# Mutating a nanobody against a DUF4625 domain-containing protein

The nanobody covered a face of β-strands and neighboring loops on a DUF4625 domain-containing protein from Spirosomataceae. That surface combined exposed aromatic rings, a run of acidic side chains and an accessible stretch of backbone. Everything said here about binding, structures and outcomes alike, was computed rather than measured.

Target sequence: MRVGILALLVLFAFGCKGDDVDPDFGTGDVRIRIWNDTEYVMNDIFVDTGGGENDYGELSSFDKSVYMRYNSAYRYAFVSFKIKGKAYTIQPIDYVGEEPLAKGKYTYRLSVDNLNSTYAILEFIED

Starting nanobody: DVQLQASGGGSVQAGGSLRLSCVASQNITSFGLLGWYRQVPGSQRERVALIVDGRAFYAGSVEGRFTISRDNAKNSIYLQMNNLKPEDSAVYYCRASRGRAYWGQGTQVTVSS

Structure prediction before any mutation:
Amino acid sequence: MRVGILALLVLFAFGCKGDDVDPDFGTGDVRIRIWNDTEYVMNDIFVDTGGGENDYGELSSFDKSVYMRYNSAYRYAFVSFKIKGKAYTIQPIDYVGEEPLAKGKYTYRLSVDNLNSTYAILEFIED
Amino acid sequence: DVQLQASGGGSVQAGGSLRLSCVASQNITSFGLLGWYRQVPGSQRERVALIVDGRAFYAGSVEGRFTISRDNAKNSIYLQMNNLKPEDSAVYYCRASRGRAYWGQGTQVTVSS
């Protein structure tokens, strides 16, 4: 039935929401999610681990994102996000002397000290 | 629907300069992040320079030599590359983020010793 085939194709077009695999970021065995540990909506969430980069987009207060894949990652990363139109960032100096994370699932728990700063806070969590 | 057109690559001798340009098909003020990445064949793509909320962030290997800038009226971002070294040879890609990544097609930079 041609209608059923069309419906299946539409479902595949929507399949990029809410799963573990994003086609734009589908390489690597290190999976990282974001935890918004603030009372605010975070927008434009971006992570670059040195072994890949992903856009997590918008995340509601206290929510956790889906996991996204990286070829390699560390206990910290380049991170940026916006709260109320203002950006907060972490820029690592480098990863020299750091051990890459093993294959697995991890969480970057993100927060801010106060909204007047431009610096983000990251707590690394093994899942 | 978002297109990024990179240009300005070429061949130069070490110590030379190049300026890369990237023109967006949409208003660049709509993107939360703009920047440049580079890739050498067989290696992972690496961050070179980003603009986030008017602030520039550089990889350590290029800091002090490269300058990222933007011109909102021209929907463009630029990478001024000074004191170029052979290890800067790569394909340079511009990138924009708005909920997801958008990439340019790349422009080749070749620095000879």

Numbering is sequential along each chain, with no antibody scheme applied. In the starting model, the binder's CDR1 and CDR3 met the target's Phe46, and CDR3 also reached its Asp55. CDR2 lay over the target's Phe78 and Ala87, while the framework engaged its Asp48, Glu53 and Gln91. Each step tested one mutation on the reference, meaning the best design up to that point.

## Step 1: serine in place of Arg95

Predicted affinity decreased sharply with this CDR3 mutation. The arginine had rested against the target's Phe46 and formed a salt bridge with its Asp55. Serine has neither the reach nor the charge for those roles, which probably explains why the variant could not be placed reliably on the target.

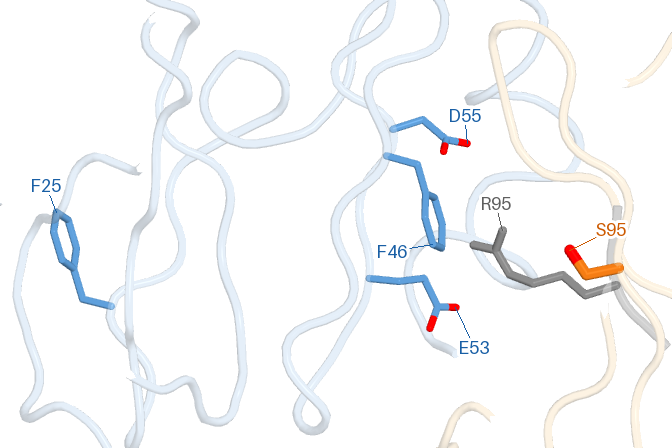
Serine (orange) in place of Arg95 (gray), with the target's Phe46, Glu53 and Asp55 among the residues in blue. Only one of the repeated predictions is pictured each time, with dashes for its possible hydrogen bonds; the discussion ignores those that don't recur across predictions.

## Step 2: lysine in place of Arg55

Lysine at this CDR2 position came out behind in the prediction. Arginine had hydrogen-bonded to the target's Ala87 backbone and to Thr118, which it also lay against, whereas lysine only grazed Thr118. The charge was preserved, so the loss pointed to arginine's broad guanidinium group, which can donate hydrogen bonds in several directions.

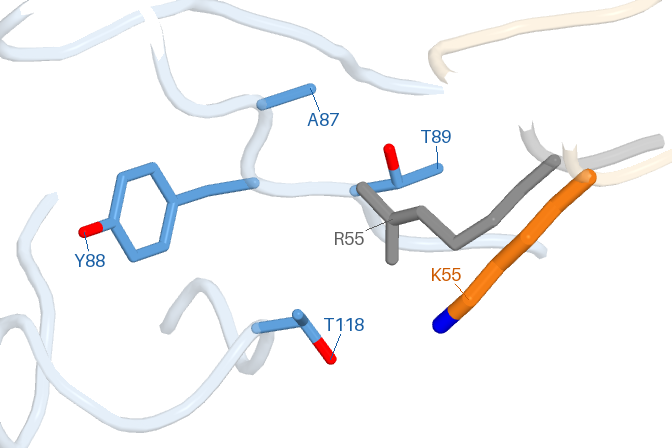
Lysine in place of Arg55, beside the target's Ala87 and Thr118.

## Step 3: threonine in place of Val52

The calculation disfavored this CDR2 mutation. Valine had brushed the target's Ser80, Ala87 and Thr89, and threonine made similarly faint contact with Ser80, Lys82 and Ala87. The two side chains are close in shape, so the cost may have come from exchanging a methyl for a hydroxyl that found no partner on the target.

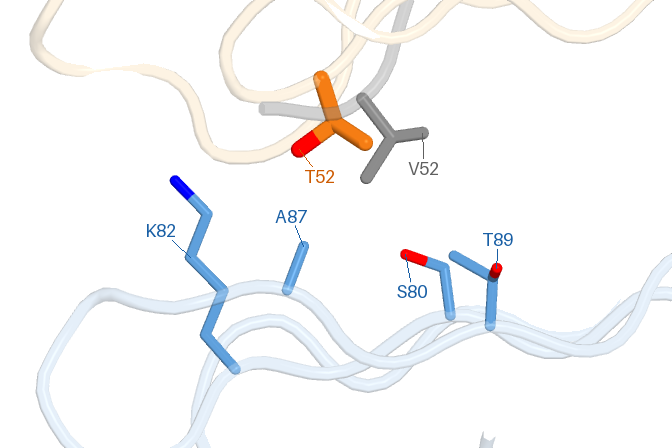
Threonine in place of Val52, near the target's Ser80, Lys82, Ala87 and Thr89.

## Step 4: phenylalanine in place of Tyr58

Predicted affinity increased when this CDR2 ring lost its hydroxyl. Both residues made only glancing contact with the target's Gln91, so the contacts did not explain the gain. Phe58 was carried forward in the new reference.

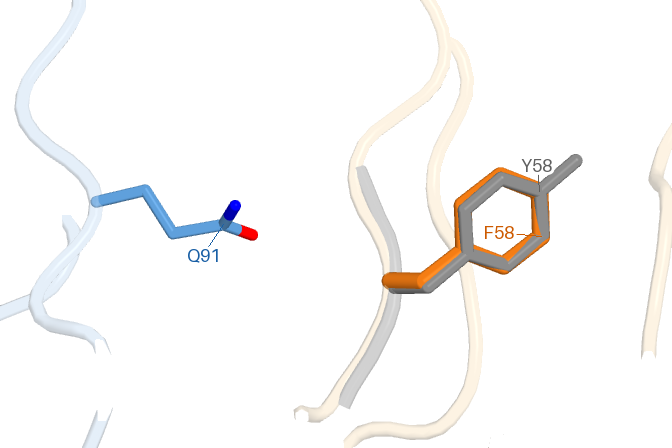
Phenylalanine in place of Tyr58, near the target's Gln91.

## Step 5: arginine in place of Ser97

This CDR3 variant fell far behind in the prediction. Serine had hydrogen-bonded to the target's Asp55, and with arginine no dependable binding arrangement emerged. A positive charge might seem suited to an aspartate, but the binder's Arg95 already paired with that one, and a second arginine may have competed with it.

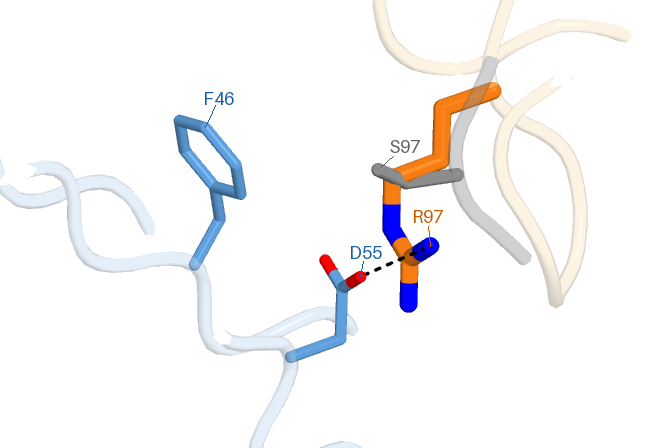
Arginine in place of Ser97, near the target's Phe46 and Asp55.

## Step 6: phenylalanine in place of Leu33

Predicted affinity was much lower with an aromatic ring at this CDR1 position. Leucine had sat against the target's Phe46, and phenylalanine kept that contact while spreading onto Asp44 and Ser80. The wider footprint brought a rigid, nonpolar ring against polar groups, where it probably fitted poorly.

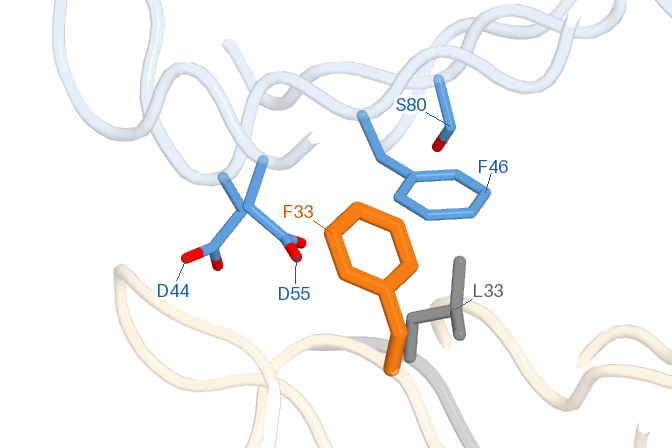
Phenylalanine in place of Leu33, among the target's Asp44, Phe46 and Ser80.

## Step 7: serine in place of Leu33

The calculation strongly disfavored serine at the same position. Leucine's contact with the target's Phe46 gave way to a complex too uncertain to interpret. A small polar side chain presumably left the aromatic ring without a hydrophobic partner here.

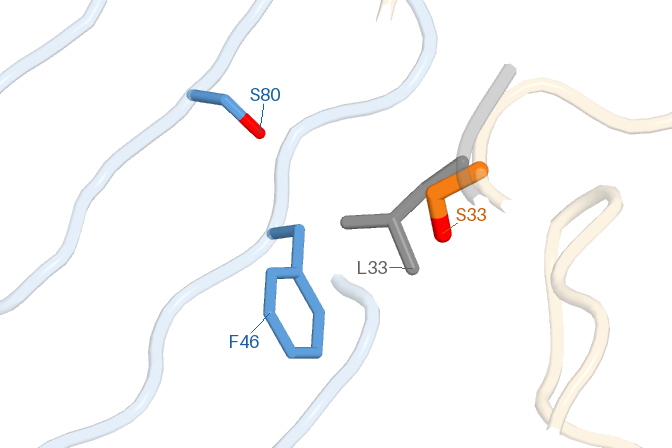
Serine in place of Leu33, near the target's Phe46 and Ser80.

## Step 8: threonine in place of Leu33

Predicted affinity decreased, though less steeply than with phenylalanine or serine. Like leucine, threonine leaned on the target's Phe46, but it offered less nonpolar surface. Together, these variants suggested that the position suited a medium-sized aliphatic side chain.

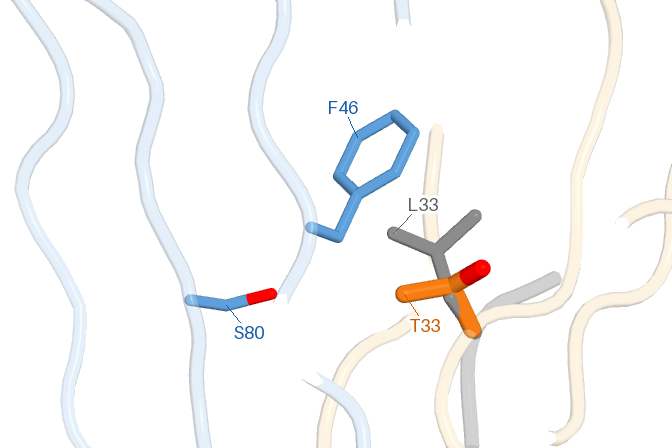
Threonine in place of Leu33, near the target's Phe46 and Ser80.

## Step 9: isoleucine in place of Val52

Isoleucine came out ahead in the prediction. In the current reference, valine lay against the target's Ser80, whereas the longer isoleucine reached Phe78. Trading a polar neighbor for an aromatic one plausibly improved hydrophobic burial, consistent with the setback from the more polar threonine. Ile52 joined Phe58 in the reference.

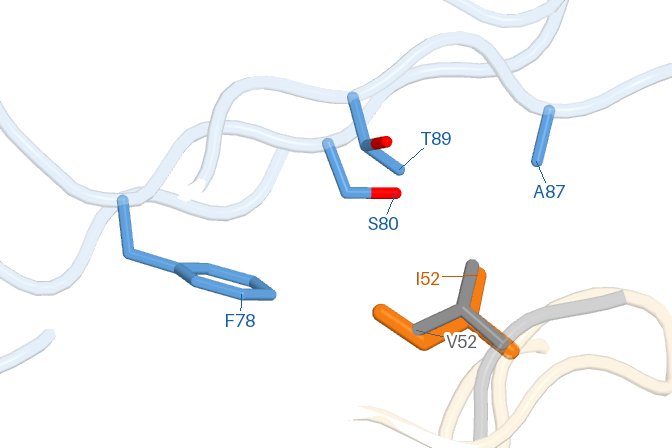
Isoleucine in place of Val52, near the target's Phe78 and Ser80.

## Step 10: tyrosine in place of Ser97

Predicted affinity was essentially unchanged. Serine's hydrogen bond to the target's Asp55 was replaced by ring contacts with Asp44 and Asp55, and the binder's Ala101 lost its backbone hydrogen bond to Asp55. The new packing may have offset those losses, and bulk alone seemed unlikely to explain the earlier arginine result. The reference kept Ser97.

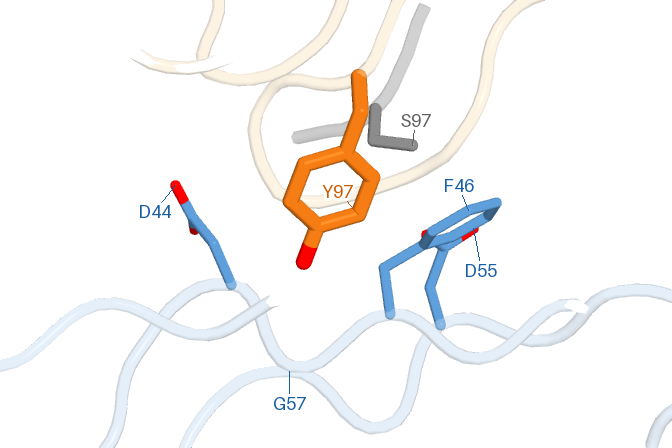
Tyrosine in place of Ser97, near the target's Asp44, Phe46 and Asp55.

## Step 11: glutamate in place of Gly54

This CDR2 mutation was disfavored by the calculation. Neither residue touched the target consistently, so the contacts offered no explanation. Glycine permits backbone angles that strain other residues, and it may have helped shape the turn between the binder's Asp53 and Arg55.

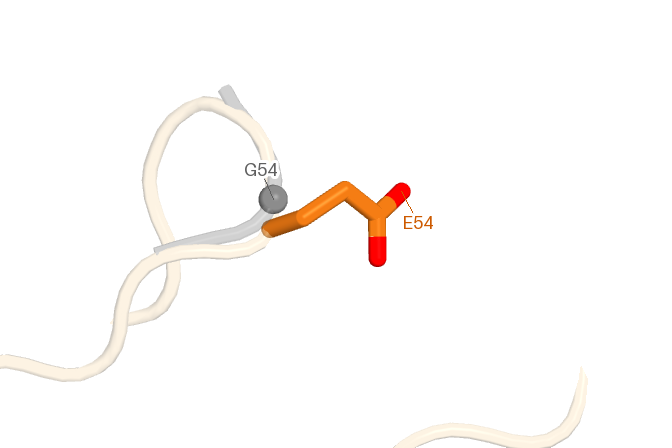
Glutamate in place of Gly54, with no target residue close enough to be drawn.

## Step 12: isoleucine in place of Leu50

Predicted affinity dropped steeply with this CDR2 isomer. In the reference, leucine spanned the target's Phe46 and Phe78, but isoleucine retained only Phe78. The binder's Arg55 gained a hydrogen bond to the target's Thr89, while its Arg47 and Ser97 lost theirs to the target's Gln91 and Asp55, respectively. Branching closer to the backbone apparently changed how the whole face seated.

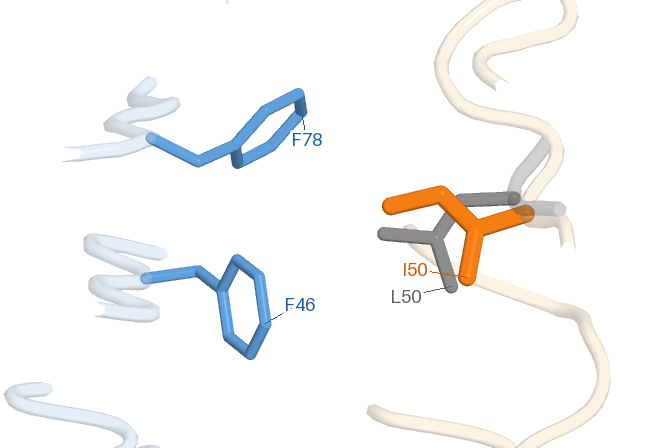
Isoleucine in place of Leu50, beside the target's Phe46 and Phe78.

## Step 13: arginine in place of Ala101

The calculation put this CDR3 variant far behind. Alanine had hydrogen-bonded to the target's Asp55 through its backbone, and arginine instead met that residue with packing and a salt bridge.

Elsewhere, the binder's Tyr37 switched its hydrogen bond from the target's Asp48 to Glu53, and the binder's Arg47 and Arg95 gained salt bridges to Asp48 and Glu53, respectively. The binder's Arg45 lost its salt bridge to the target's Glu53, and its Gln44 left the target's Gly51. The new charge pairs seemingly came at the price of a poorer overall fit.

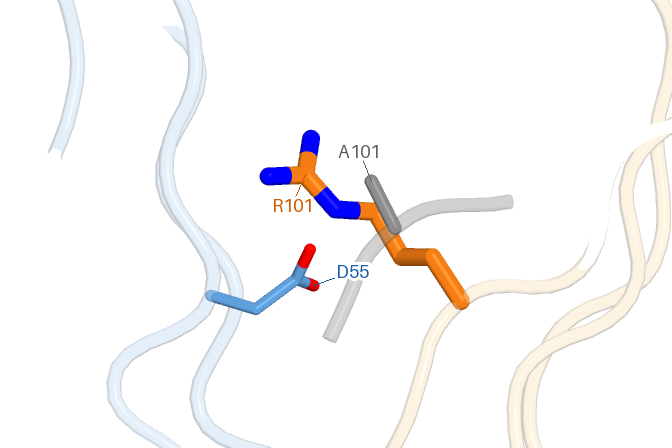
Arginine in place of Ala101, beside the target's Asp55.

## Step 14: lysine in place of Asp53

Predicted affinity was far lower after this charge reversal in CDR2. Aspartate had nestled against the target's Ala87 and hydrogen-bonded to its backbone, whereas the lysine variant had no trustworthy docking. Lysine cannot accept a hydrogen bond as a carboxylate does, and the target's nearby Lys82 and Lys86 may have repelled it.

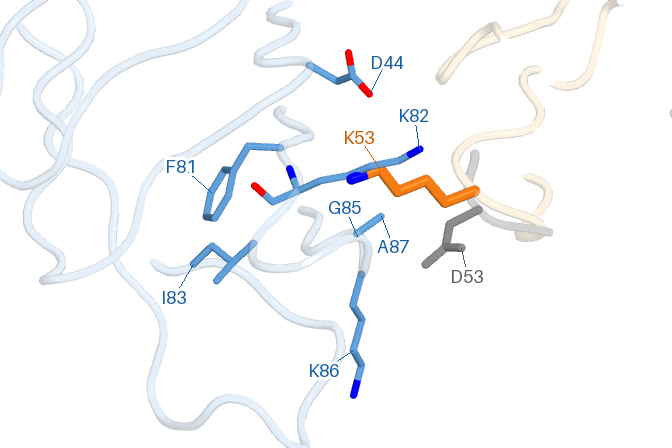
Lysine in place of Asp53, laid onto the reference's pose near the target's Lys82, Lys86 and Ala87.

## Step 15: valine in place of Leu50

Valine was strongly disfavored by the calculation. Where leucine had engaged the target's Phe46 and Phe78, valine merely skimmed Phe78, and a new contact between the binder's Ile52 and the target's Ser80 did not compensate. As with isoleucine, a β-branched side chain seemed unable to span both rings.

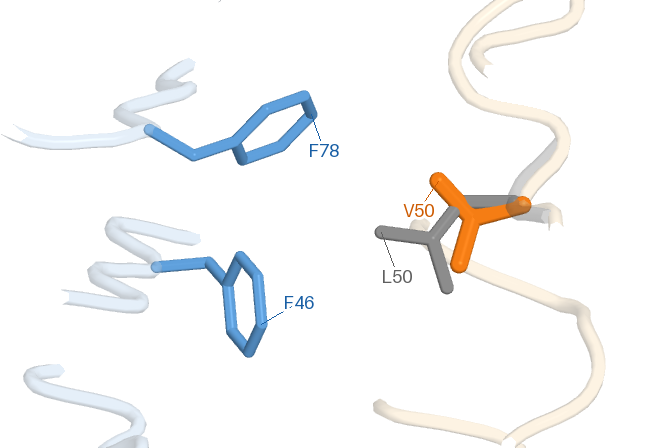
Valine in place of Leu50, beside the target's Phe46 and Phe78.

## Step 16: leucine in place of Ala101

Predicted affinity decreased greatly. Alanine's backbone hydrogen bond to the target's Asp55 gave way to leucine contacts with the target's Phe46, Glu53, Asn54 and Asp55. Meanwhile, the binder's Tyr37 stopped resting on the target's Glu53, its Gln44 lost a hydrogen bond to the target's Asn71, and its Leu50 left the target's Phe46. Arginine and leucine both disturbed distant contacts, suggesting that the position had little room for bulk, whether charged or not.

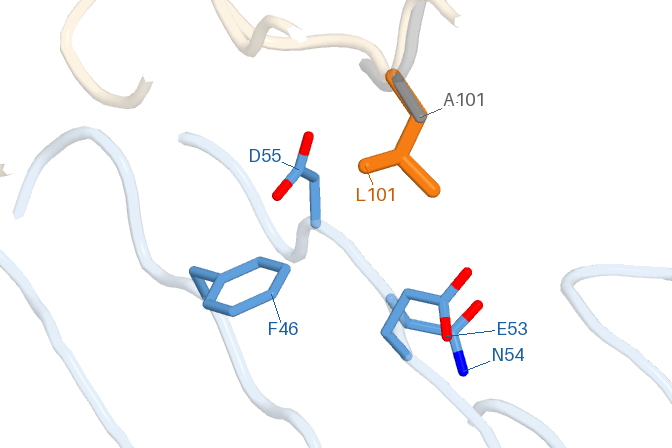
Leucine in place of Ala101, among the target's Phe46, Glu53, Asn54 and Asp55.

## Step 17: arginine in place of Asp53

This variant came out far behind in the prediction. Aspartate's packing and hydrogen bond at the target's Ala87 were replaced by an unresolved binding mode. The result echoed lysine and supported the inference that a long, positive side chain was mismatched to this lysine-flanked backbone.

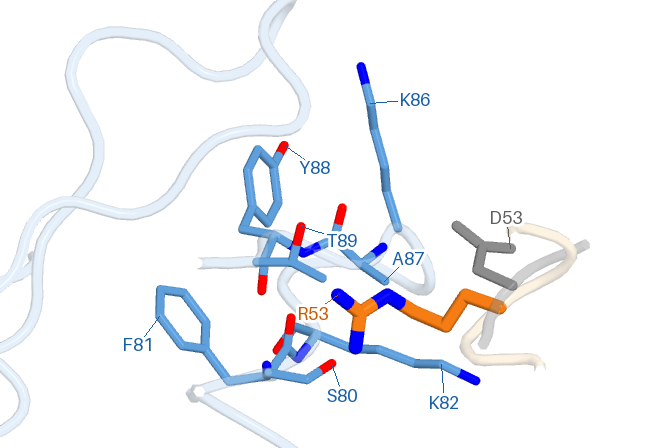
Arginine in place of Asp53, laid onto the reference's pose near the target's Lys82, Lys86 and Ala87.

## Step 18: histidine in place of Arg55

Predicted affinity was much lower with histidine. Arginine had linked the target's Ala87 backbone and Thr118, but the shorter, mostly neutral ring held no lasting contact with the target. Lysine had kept a trace of contact and cost less, so both reach and hydrogen-bonding geometry appeared to matter.

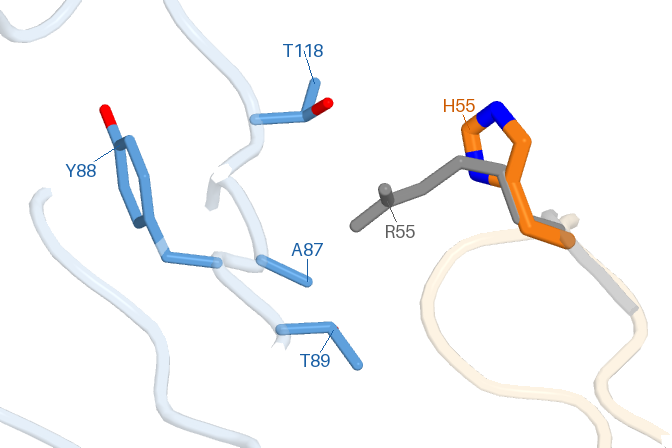
Histidine in place of Arg55, near the target's Ala87 and Thr118.

## The resulting design

The best design carried phenylalanine in place of Tyr58 and isoleucine in place of Val52. Its predicted affinity was far higher than that of the starting nanobody, and its interface was modelled with confidence.

Final sequence: DVQLQASGGGSVQAGGSLRLSCVASQNITSFGLLGWYRQVPGSQRERVALIIDGRAFFAGSVEGRFTISRDNAKNSIYLQMNNLKPEDSAVYYCRASRGRAYWGQGTQVTVSS

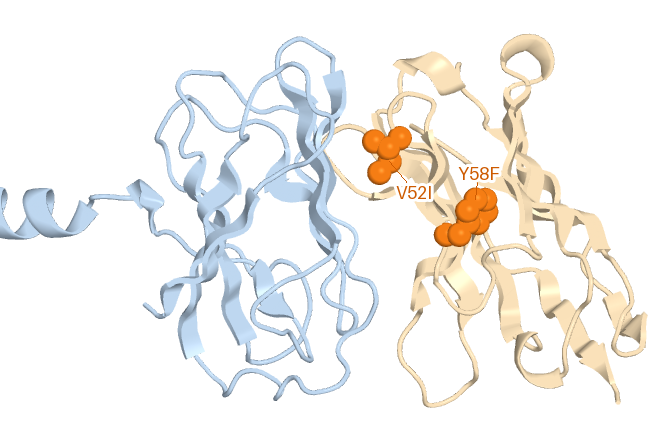
The final complex, with the target in pale blue, the binder in pale orange and the side chains of Ile52 and Phe58 as orange spheres.

## What this target wants from a binder

The predictions favored closely fitted aliphatic side chains over the target's Phe46 and Phe78: the binder's Leu33 on the first ring, Ile52 on the second and Leu50 across both. Phenylalanine was preferred to tyrosine at binder position 58, for reasons the contacts left open.

Around the target's Asp55, they favored the binder's Arg95 for the salt bridge and a small Ala101, with serine or tyrosine at position 97. At the target's Ala87 and Thr118, they favored the binder's Asp53 and Arg55, joined by Gly54. The binder's Tyr37, Gln44, Arg45, Arg47, Phe57 and Trp103 also contributed contacts but were never mutated, so their preferences remained untested.

The calculations argued against polar or aromatic replacements at binder position 33, β-branching at 50, a hydroxyl at 52, positive charge at 53 or 97, bulk at 101, and the substitutes tried for Gly54, Arg55 and Arg95. Extra contacts or salt bridges did not by themselves raise predicted affinity, and the gains came from small changes that left the existing polar network in place.